# Reshaping a nanobody against a bacterial cupin barrel protein

The site on this bacterial Cupin 2 conserved barrel domain-containing protein poses a problem of mixed chemistry. It is built largely of strands, with loops and helices at the margins, and its acidic, basic and hydrophobic side chains lie close together. A binder has to cover the greasy ones without stranding a charge or meeting it with another of the same sign.

Target sequence: MAKMKYSKYFLHELPEEQRKKGFGRMPSMVAYTDNDIIEGSKYFSVMLMGEEATKGPGHGPHIHQDPELLVALGTDPSNPRDLGADMEMCMGPEMESHIITESTMIWVPAKFVHAPFRILKVRRPFLFIQCQYAPKLTETALKKLVSEELRDKMIFINADGKQKE

Starting nanobody: QVQLVESGGGLVQAGGSLRLSCAASGFTFSILVTYWYRQAPGKEREWVAAITSNGGSTRYADSVKGRFTISRDNAKNTVYLQMNSLKPEDTAVYYCNVVARFEGFDTKEYWGQGTQVTVSA

The predicted pose of the binder on its target:
């Protein structure tokens, strides 16, 4: 064989689509995979969140079909437990507000309402990691949980988990 | 009308203490995080301390760690900055800064007018 036997398990570069796209707030995508990129993998993304992330609208309330693990991870080598930022994650349809200031893992059960998600202050860029226990991203926006006046002020995403052509 | 009013500044000798207060009024929305910033003459404004409203989590700049303590009195809707072992380098105008929920899930930032702290050698 001309290539190494196990090279198929390594993704050394961002997929072409993710190299061309940023999120609307211009975070740096650091790593990305799903089942279309590495067969058998789950949806997994890593973003570097800088001060520019405080300027955009928040991510509106939504659900996923499968469970999700979210990680906010500090980047200070001398104190990685310090997030270097303040972020808000709202949980449930009642929008229970949780302010996160340390490296934190967040479990989101299947079909559990969460967000708004908003970056409040950034003193040092941090990593935000999203892993859905699904082969492709699913997301169902719940616009009706916010007033009509506020819907234009939030980001809402719908993704059905099908391969995108 | 939303107001943040700082108080407790003044003149103190090095090694002394001061307690700053930030009283918040007129908020019809939830306060998420309250910060103290300071600005010395000819310098950029710098972050000093922060306290979250929903968990009481506190954060400090390295230059004040161990000397300053931020706290909150929920009954008075007031945040305090206890400043101990003051140094001439702590001389600055101290500002209260609040990030609060505004109109549903949007957020907005509010600033007080500041209180002068002067630490004499």
């Amino acid at each position: 064989m001309a290539k190494m036997k196990y090279s198929k398990y390594f993704l050394h570069e961002l997929p072409e689509e993710q190299r061309k796209k940023g999120f609307g707030r211009m975070p740096s995508m650091v790593a990305y995979t799903d089942n279309d990129i590495i067969e058998g993998s789950k949806y997994f993304s890593v973003m570097l969140m800088g001060e520019e992330a405080t300027k955009g609208p928040g991510h509106g309330p939504h659900i996923h079909q499968d469970p999700e693990l979210l990680v906010a991870l500090g980047t200070d080598p001398s104190n990685p437990r310090d997030l270097g930022a303040d972020m808000e994650m709202c949980m449930g349809p009642e929008m229970e507000s949780h302010i996160i200031t340390e490296s934190t893992m967040i479990w989101v059960p299947a079909k559990f309402v969460h967000a708004p998600f908003r970056i409040l202050k950034v003193r040092r860029p941090f990593l935000f990691i999203q892993c859905q226990y699904a082969p492709k991203l699913t997301e169902t926006a719940l616009k009706k949980l916010v007033s009509e006046e506020l819907r234009d002020k939030m980001i809402f995403i719908n993704a059905d988990g099908k391969q995108k052509e | 009308q939303v107001q943040l009013v700082e108080s407790g500044g003044g003149l103190v000798q090095a090694g002394g203490s001061l307690r700053l207060s930030c009283a918040a009024s007129g908020f019809t929305f939830s306060i998420l995080v309250t910060y103290w910033y300071r600005q010395a003459p000819g310098k950029e404004r710098e972050w000093v301390a922060a306290i979250t409203s929903n968990g009481g989590s506190t954060r400090y700049a390295d230059s004040v760690k161990g000397r300053f303590t931020i706290s909150r009195d929920n009954a008075k809707n007031t945040v305090y900055l206890q400043m101990n072992s003051l140094k001439p380098e702590d001389t600055a105008v101290y500002y209260c800064n609040v990030v609060a929920r505004f109109e549903g899930f949007d957020t907005k930032e509010y600033w007080g007018q500041g209180t002068q702290v002067t630490v004499s050698a």

Residues are numbered sequentially along each chain, not by an antibody scheme. All structures here are computed, and each effect comes from comparing modelled interfaces rather than from measurement. Every variant is made from, and judged against, the template, meaning the best design so far.

1. Swapping Thr52 to Ser in CDR2 gives a much poorer predicted binder. In the template, the threonine rests against the target's Ile99, whereas the variant cannot be placed on the target reliably. Serine keeps the hydroxyl and gives up only a methyl group, so that small piece of hydrophobic surface, or the branched shape it provides, probably matters.

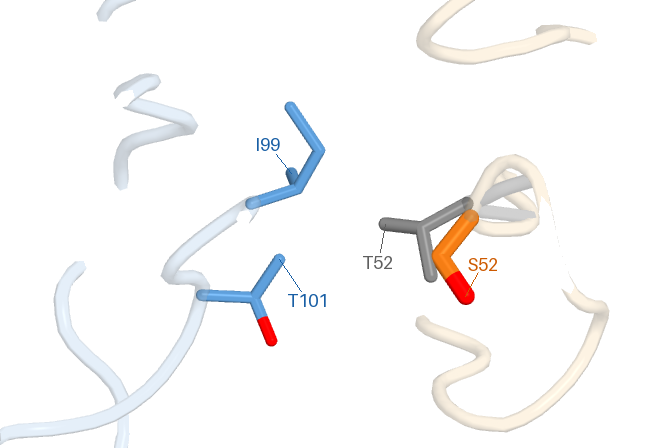
Thr52 to Ser, laid onto the template's pose near target Ile99 and Thr101, with the old side chain gray, the new one orange and target residues blue. The close-ups each come from a single predicted structure, whose polar contacts are dashed; the text goes by what most predictions agree on, which may be fewer bonds.

2. Asn97 to Gly and Thr107 to Lys, both in CDR3, bring a large predicted loss. Asn97 hydrogen-bonds to the target's Lys121 and Thr107 lies against its Arg118, but the variant has no dependable pose. Glycine cannot supply that side-chain bond, and lysine would put a positive charge beside an arginine. Either could be responsible.

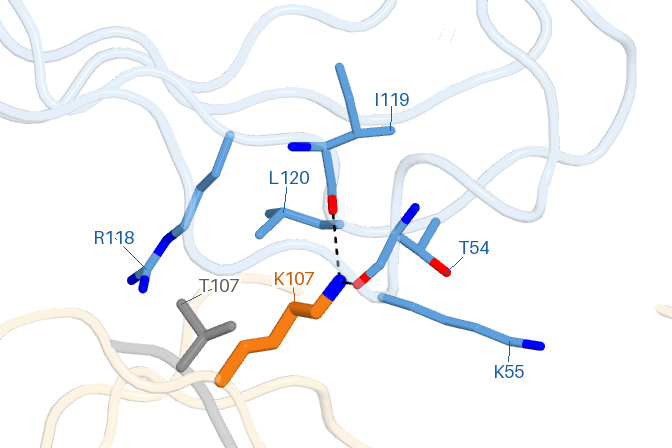
Thr107 to Lys, with target residues including Lys55, Arg118 and Leu120.

3. With Arg59 to Ile in CDR2 and Arg101 to Asn in CDR3, the nanobody is predicted to bind far worse. Arg59 forms salt bridges with the target's Asp82 and Glu102 and hydrogen bonds with its Thr101, while the binder's Arg101 pairs with target Glu88. Neither replacement can answer an acid with a positive charge, which may be why no convincing complex emerges, though their shares cannot be separated.

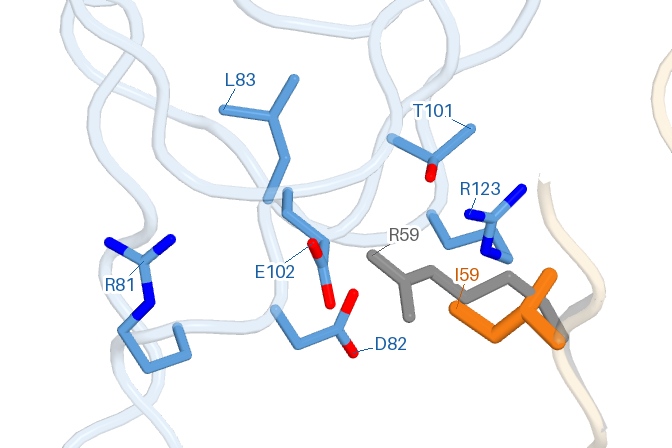
Arg59 to Ile, laid onto the template's pose near target Asp82, Thr101, Glu102 and Arg123.

4. The predicted effect of Phe105 to Tyr in CDR3 is essentially neutral. Both rings sit against the target's Met95, Pro116, Val146 and Met154, and both residues make a backbone hydrogen bond to its Arg118. This hydrophobic patch seems to accommodate the extra hydroxyl without offering it a partner. The starting design remains the template.

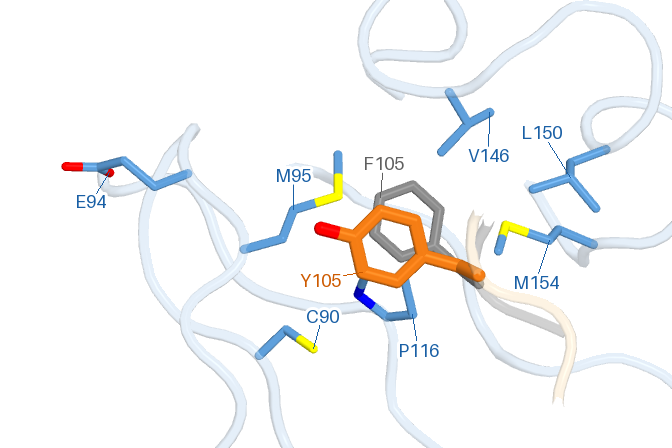
Phe105 to Tyr, with target residues including Met95, Pro116, Val146 and Met154.

5. Combining Asn54 to Lys in CDR2 with Phe105 to Trp and Thr107 to Ile in CDR3 yields a better predicted binder. The tryptophan keeps contact with the target's Pro116 and Met154 and extends to Glu88, Cys90, Arg118 and Leu150. Ile107 stays against target Arg118, whose aliphatic stem may suit a nonpolar neighbor. Against that, Lys54 only grazes target Ser97, where asparagine had bonded to the backbone and also touched Ile99, and the binder's Arg59 loses its bridge to Asp82. No single swap can take the credit, and all three enter the template.

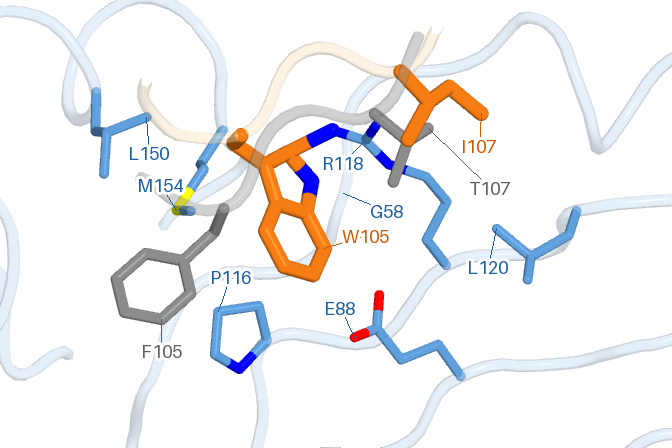
Phe105 to Trp and Thr107 to Ile, with target residues including Glu88, Pro116, Arg118, Leu150 and Met154.

6. Gly56 to Asp in CDR2, together with Glu103 to Gln in CDR3, produces a predicted gain. Position 56 has no persistent contact before or after, and Gln103 merely brushes the target's Leu150, although the binder's Ser57 now leans on target Thr101. Removing a negative charge near the target's Glu149 might help, but the contacts explain little. Both swaps are carried forward.

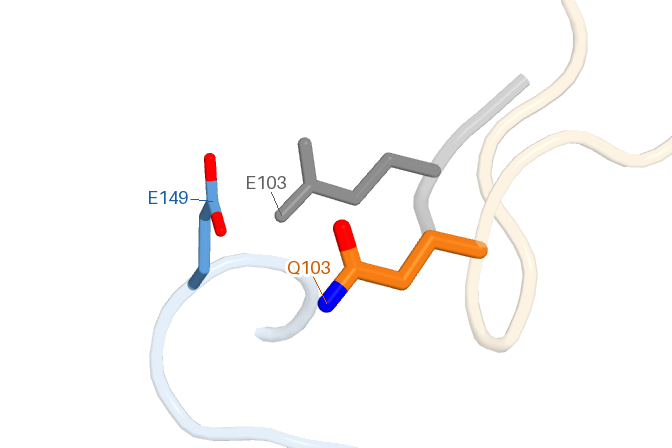
Glu103 to Gln, with target Glu149.

7. For Gly55 to Asp in CDR2 and Ala100 to Ser in CDR3, the predicted effect is positive. Neither position holds a steady contact in either design, so the cause is presumably indirect, perhaps a change in loop shape. Elsewhere, the binder's Trp105 gains contact with target Gly58 and Arg118, while its Leu32 leaves target Leu120 and its Ser57 leaves target Thr101. This variant becomes the template.

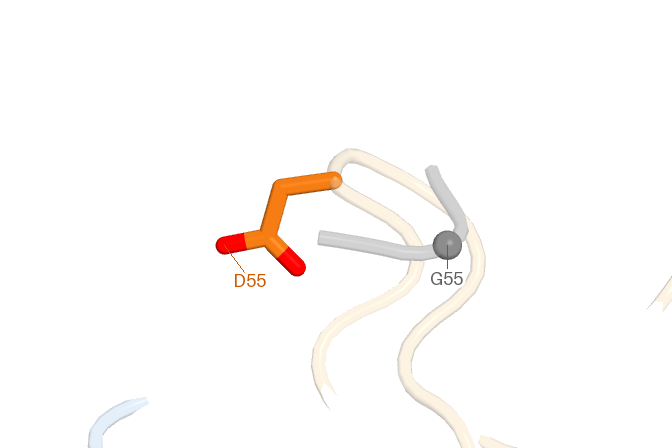
Gly55 to Asp, with the old binder laid onto the new pose and no target residue close enough to draw.

8. Changing Thr52 to Val makes the predicted binding worse. Valine has nearly the same shape and still meets the target's Ile99, but other contacts shift. The binder's Arg59, which in this template pairs with target Asp86, switches to Glu102 and moves away from Arg123, and its Asp106 loses touch with target Leu150. Since serine also fared badly, threonine's methyl and hydroxyl both seem useful, the hydroxyl perhaps in positioning CDR2.

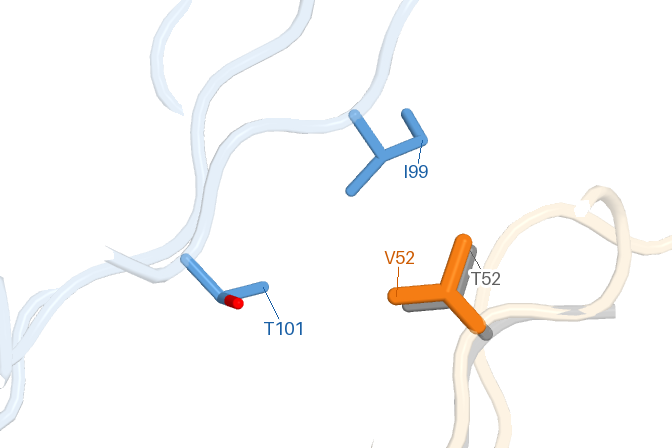
Thr52 to Val, with target Ile99 and Thr101.

9. The variant with Tyr35 to Phe in CDR1 and Asp106 to Ser in CDR3 is a poorer predicted binder. Phenylalanine preserves the ring's contact with the target's Asp86 and Lys121 but cannot hydrogen-bond to Asp86. Serine gives up the aspartate's salt bridges to target Arg118 and Lys153 and only skims Arg118 and Leu150. The binder's Trp105 also slips off target Gly58. Both swaps remove polar pairings, so either may contribute.

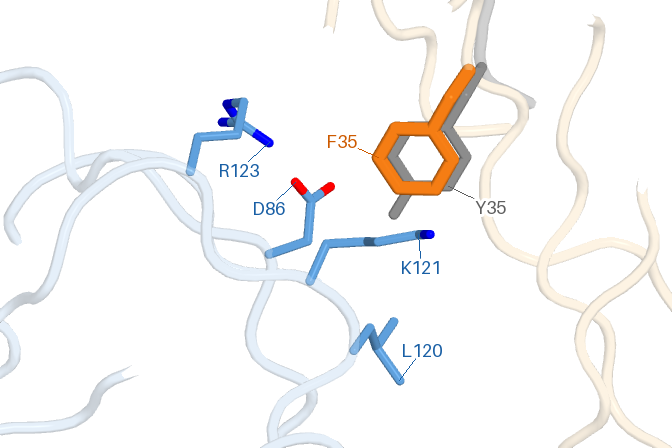
Tyr35 to Phe, with target Asp86, Leu120, Lys121 and Arg123.

10. Tyr35 to Lys, on its own, is predicted to bind much worse. A lysine could in principle pair with the target's Asp86, but the tyrosine also lies against target Lys121, and Arg123 is nearby. No trustworthy pose is found. The likely trouble is that a flexible cation replaces a rigid, neutral ring able to sit between an acid and a base.

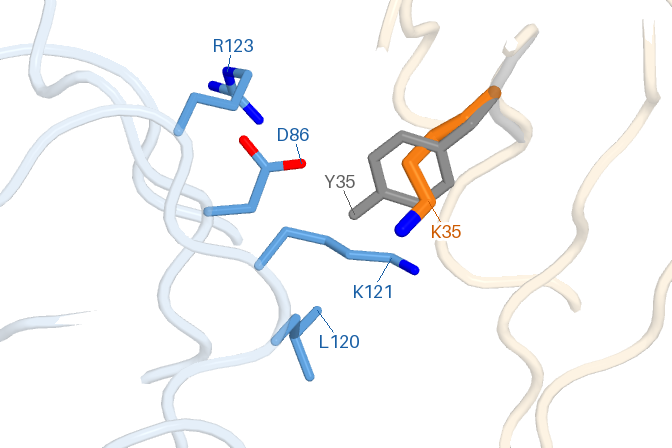
Tyr35 to Lys, laid onto the template's pose near target Asp86, Leu120, Lys121 and Arg123.

11. A large predicted loss follows Lys54 to Ala, Arg59 to Ser and Asp106 to Gly. In the template, Lys54 now hydrogen-bonds to the backbone of target Ser97, and Arg59 bridges to Asp86 while resting on Thr101. Their short replacements make no lasting contact. Gly106 has no charge to offer the target's Arg118 and Lys153. With so much removed at once, the blame cannot be divided.

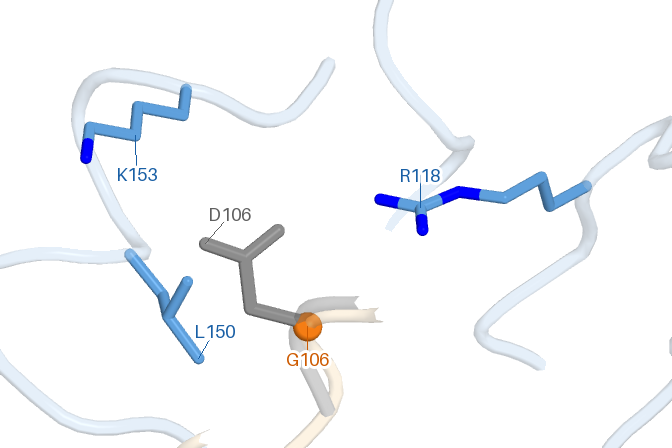
Asp106 to Gly, with target Arg118, Leu150 and Lys153.

12. Leu32 to Ile in CDR1, paired with Arg59 to Ile, has a strongly negative predicted effect. Ile32 actually settles against the target's Ile99, where leucine only grazed Glu88 and Ser97. Ile59, however, loses the salt bridge to target Asp86 and scarcely reaches Thr101. The binder's Tyr35 and Trp105 also lose packing, against target Asp86 and Gly58 respectively. The missing arginine is the likelier cause, though it is not isolated here.

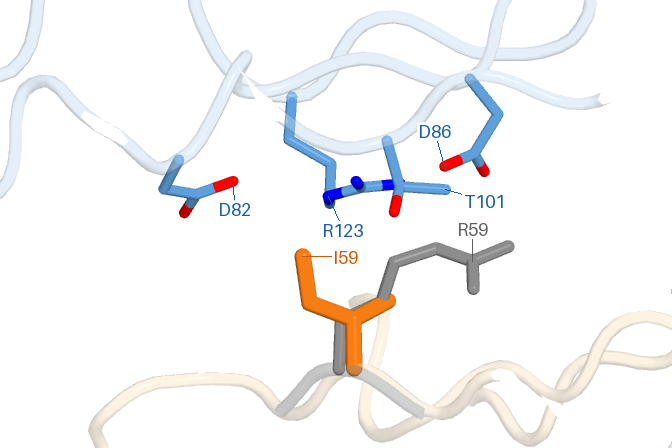
Arg59 to Ile, with target Asp82, Asp86, Thr101 and Arg123.

13. Tyr35 to Gly, with Val99 to Ile and Asp106 to Ile in CDR3, leaves a far poorer predicted binder. Gly35 abandons the target's Asp86 and Lys121, and Ile106 cannot form salt bridges with Arg118 and Lys153. The binder's Asn97 also loses its hydrogen bond to Lys121. Its new Ile99 keeps contact with target Leu120 and adds Lys121, and Trp105 trades target Gly58 for Leu150, but such packing apparently cannot replace the lost ring and polar pairings.

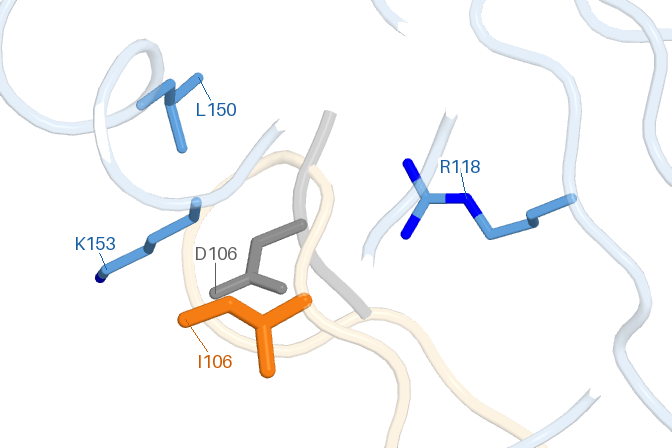
Asp106 to Ile, with target Arg118, Leu150 and Lys153.

14. With Trp105 to Met as its only swap, the variant is predicted to bind better. Tryptophan spreads over the target's Gly58, Met95, Pro116, Phe117, Arg118 and Met154. Methionine touches just Met95 and Pro116, yet it recovers the backbone hydrogen bond to Arg118 seen with phenylalanine and tyrosine. A slimmer, flexible side chain may let the main chain seat properly while still covering the hydrophobic patch. Met105 joins the template.

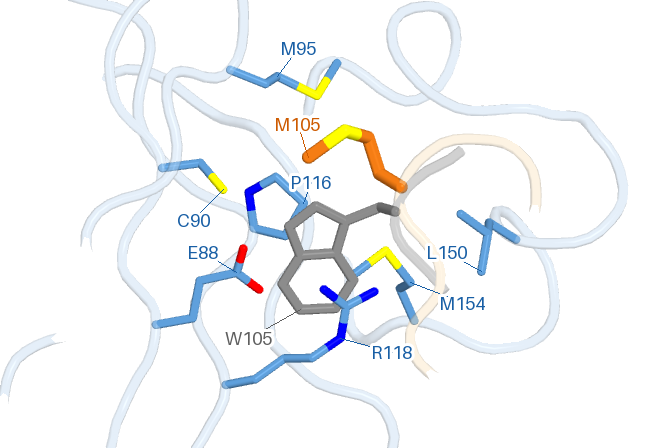
Trp105 to Met, with target residues including Met95, Pro116, Arg118 and Met154.

15. The predicted effect of Asp106 to Met and Glu109 to Tyr, both in CDR3, is strongly negative. In the template, Asp106 pairs with the target's Lys153 and lies against Leu150, while Glu109 pairs with its Lys121. The variant has no well-defined pose, plausibly because both lysines lose their counter-charges together.

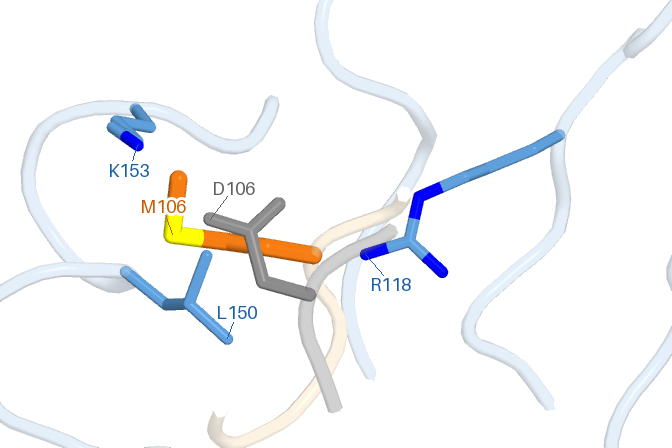
Asp106 to Met, laid onto the template's pose near target Arg118, Leu150 and Lys153.

16. Arg59 to Glu causes a large predicted loss. The arginine sits close to the target's Arg123, so reversing its charge could look attractive. But it also bridges to target Asp86, with Asp82 and Glu102 nearby, and the variant fails to dock convincingly. The acids appear to dominate this spot, in keeping with the losses whenever position 59 gives up its positive charge.

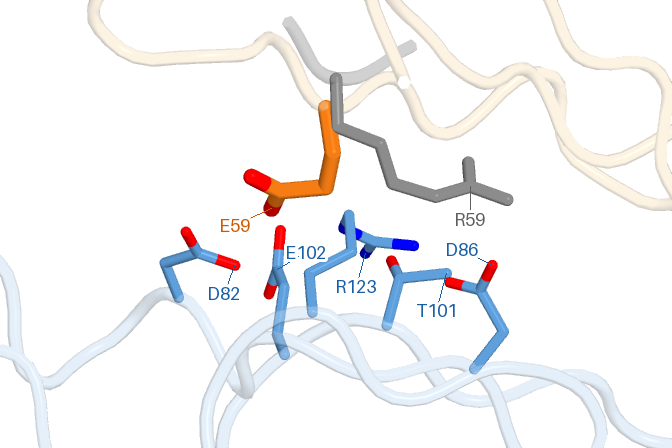
Arg59 to Glu, with target Asp82, Asp86, Thr101, Glu102 and Arg123.

17. Arg59 to Ser, combined with Ile107 to Trp, is predicted to bind far worse. Trp107 keeps the contact with target Arg118 and adds Pro57 and Leu120. Ser59 loses the target's Asp86 and Thr101, retaining only a glancing contact with Arg123. The broader packing does not seem to make up for the salt bridge, although tryptophan's own effect remains unknown.

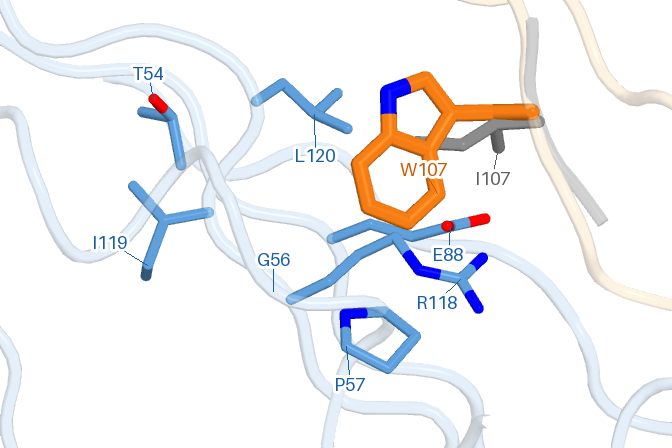
Ile107 to Trp, with target residues including Pro57, Arg118 and Leu120.

The best design overall is variant 14, a far better predicted binder than the start, with a confidently modelled interface. It differs from the start by Lys54, Asp55, Asp56, Ser100, Gln103, Met105 and Ile107.

Final nanobody: QVQLVESGGGLVQAGGSLRLSCAASGFTFSILVTYWYRQAPGKEREWVAAITSKDDSTRYADSVKGRFTISRDNAKNTVYLQMNSLKPEDTAVYYCNVVSRFQGMDIKEYWGQGTQVTVSA

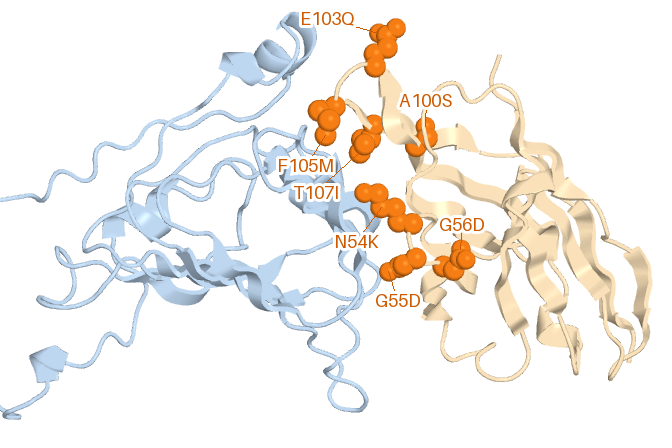
The whole final complex, with the target pale blue, the binder pale orange and the side chains that differ from the start as orange spheres.

The predictions favor a binder that answers this target's charges one by one. Target Asp86 is best met by Arg59 and the hydroxyl of Tyr35. Target Lys121 is held by the Tyr35 ring, hydrogen bonds from Tyr37 and Asn97, and a salt bridge from Glu109. The binder's Arg101 faces target Glu88, and its Asp106 faces Lys153. Of these, only Tyr35 and Arg59 were changed alone, so the case for the rest is less direct.

Between the charges, the models favor modestly sized packing groups: Thr52 and Val33 on the target's Ile99, Val99 on its Leu120, Ile107 along its Arg118, and Met105 on its Met95 and Pro116, with the backbone free to bond to Arg118. The swaps to avoid, on these predictions, are those that remove or reverse the charge at binder position 59, replace Tyr35, strip the acid from position 106, or exchange Thr52 even for a close relative. Extra hydrophobic contact is not expected to pay for a lost salt bridge.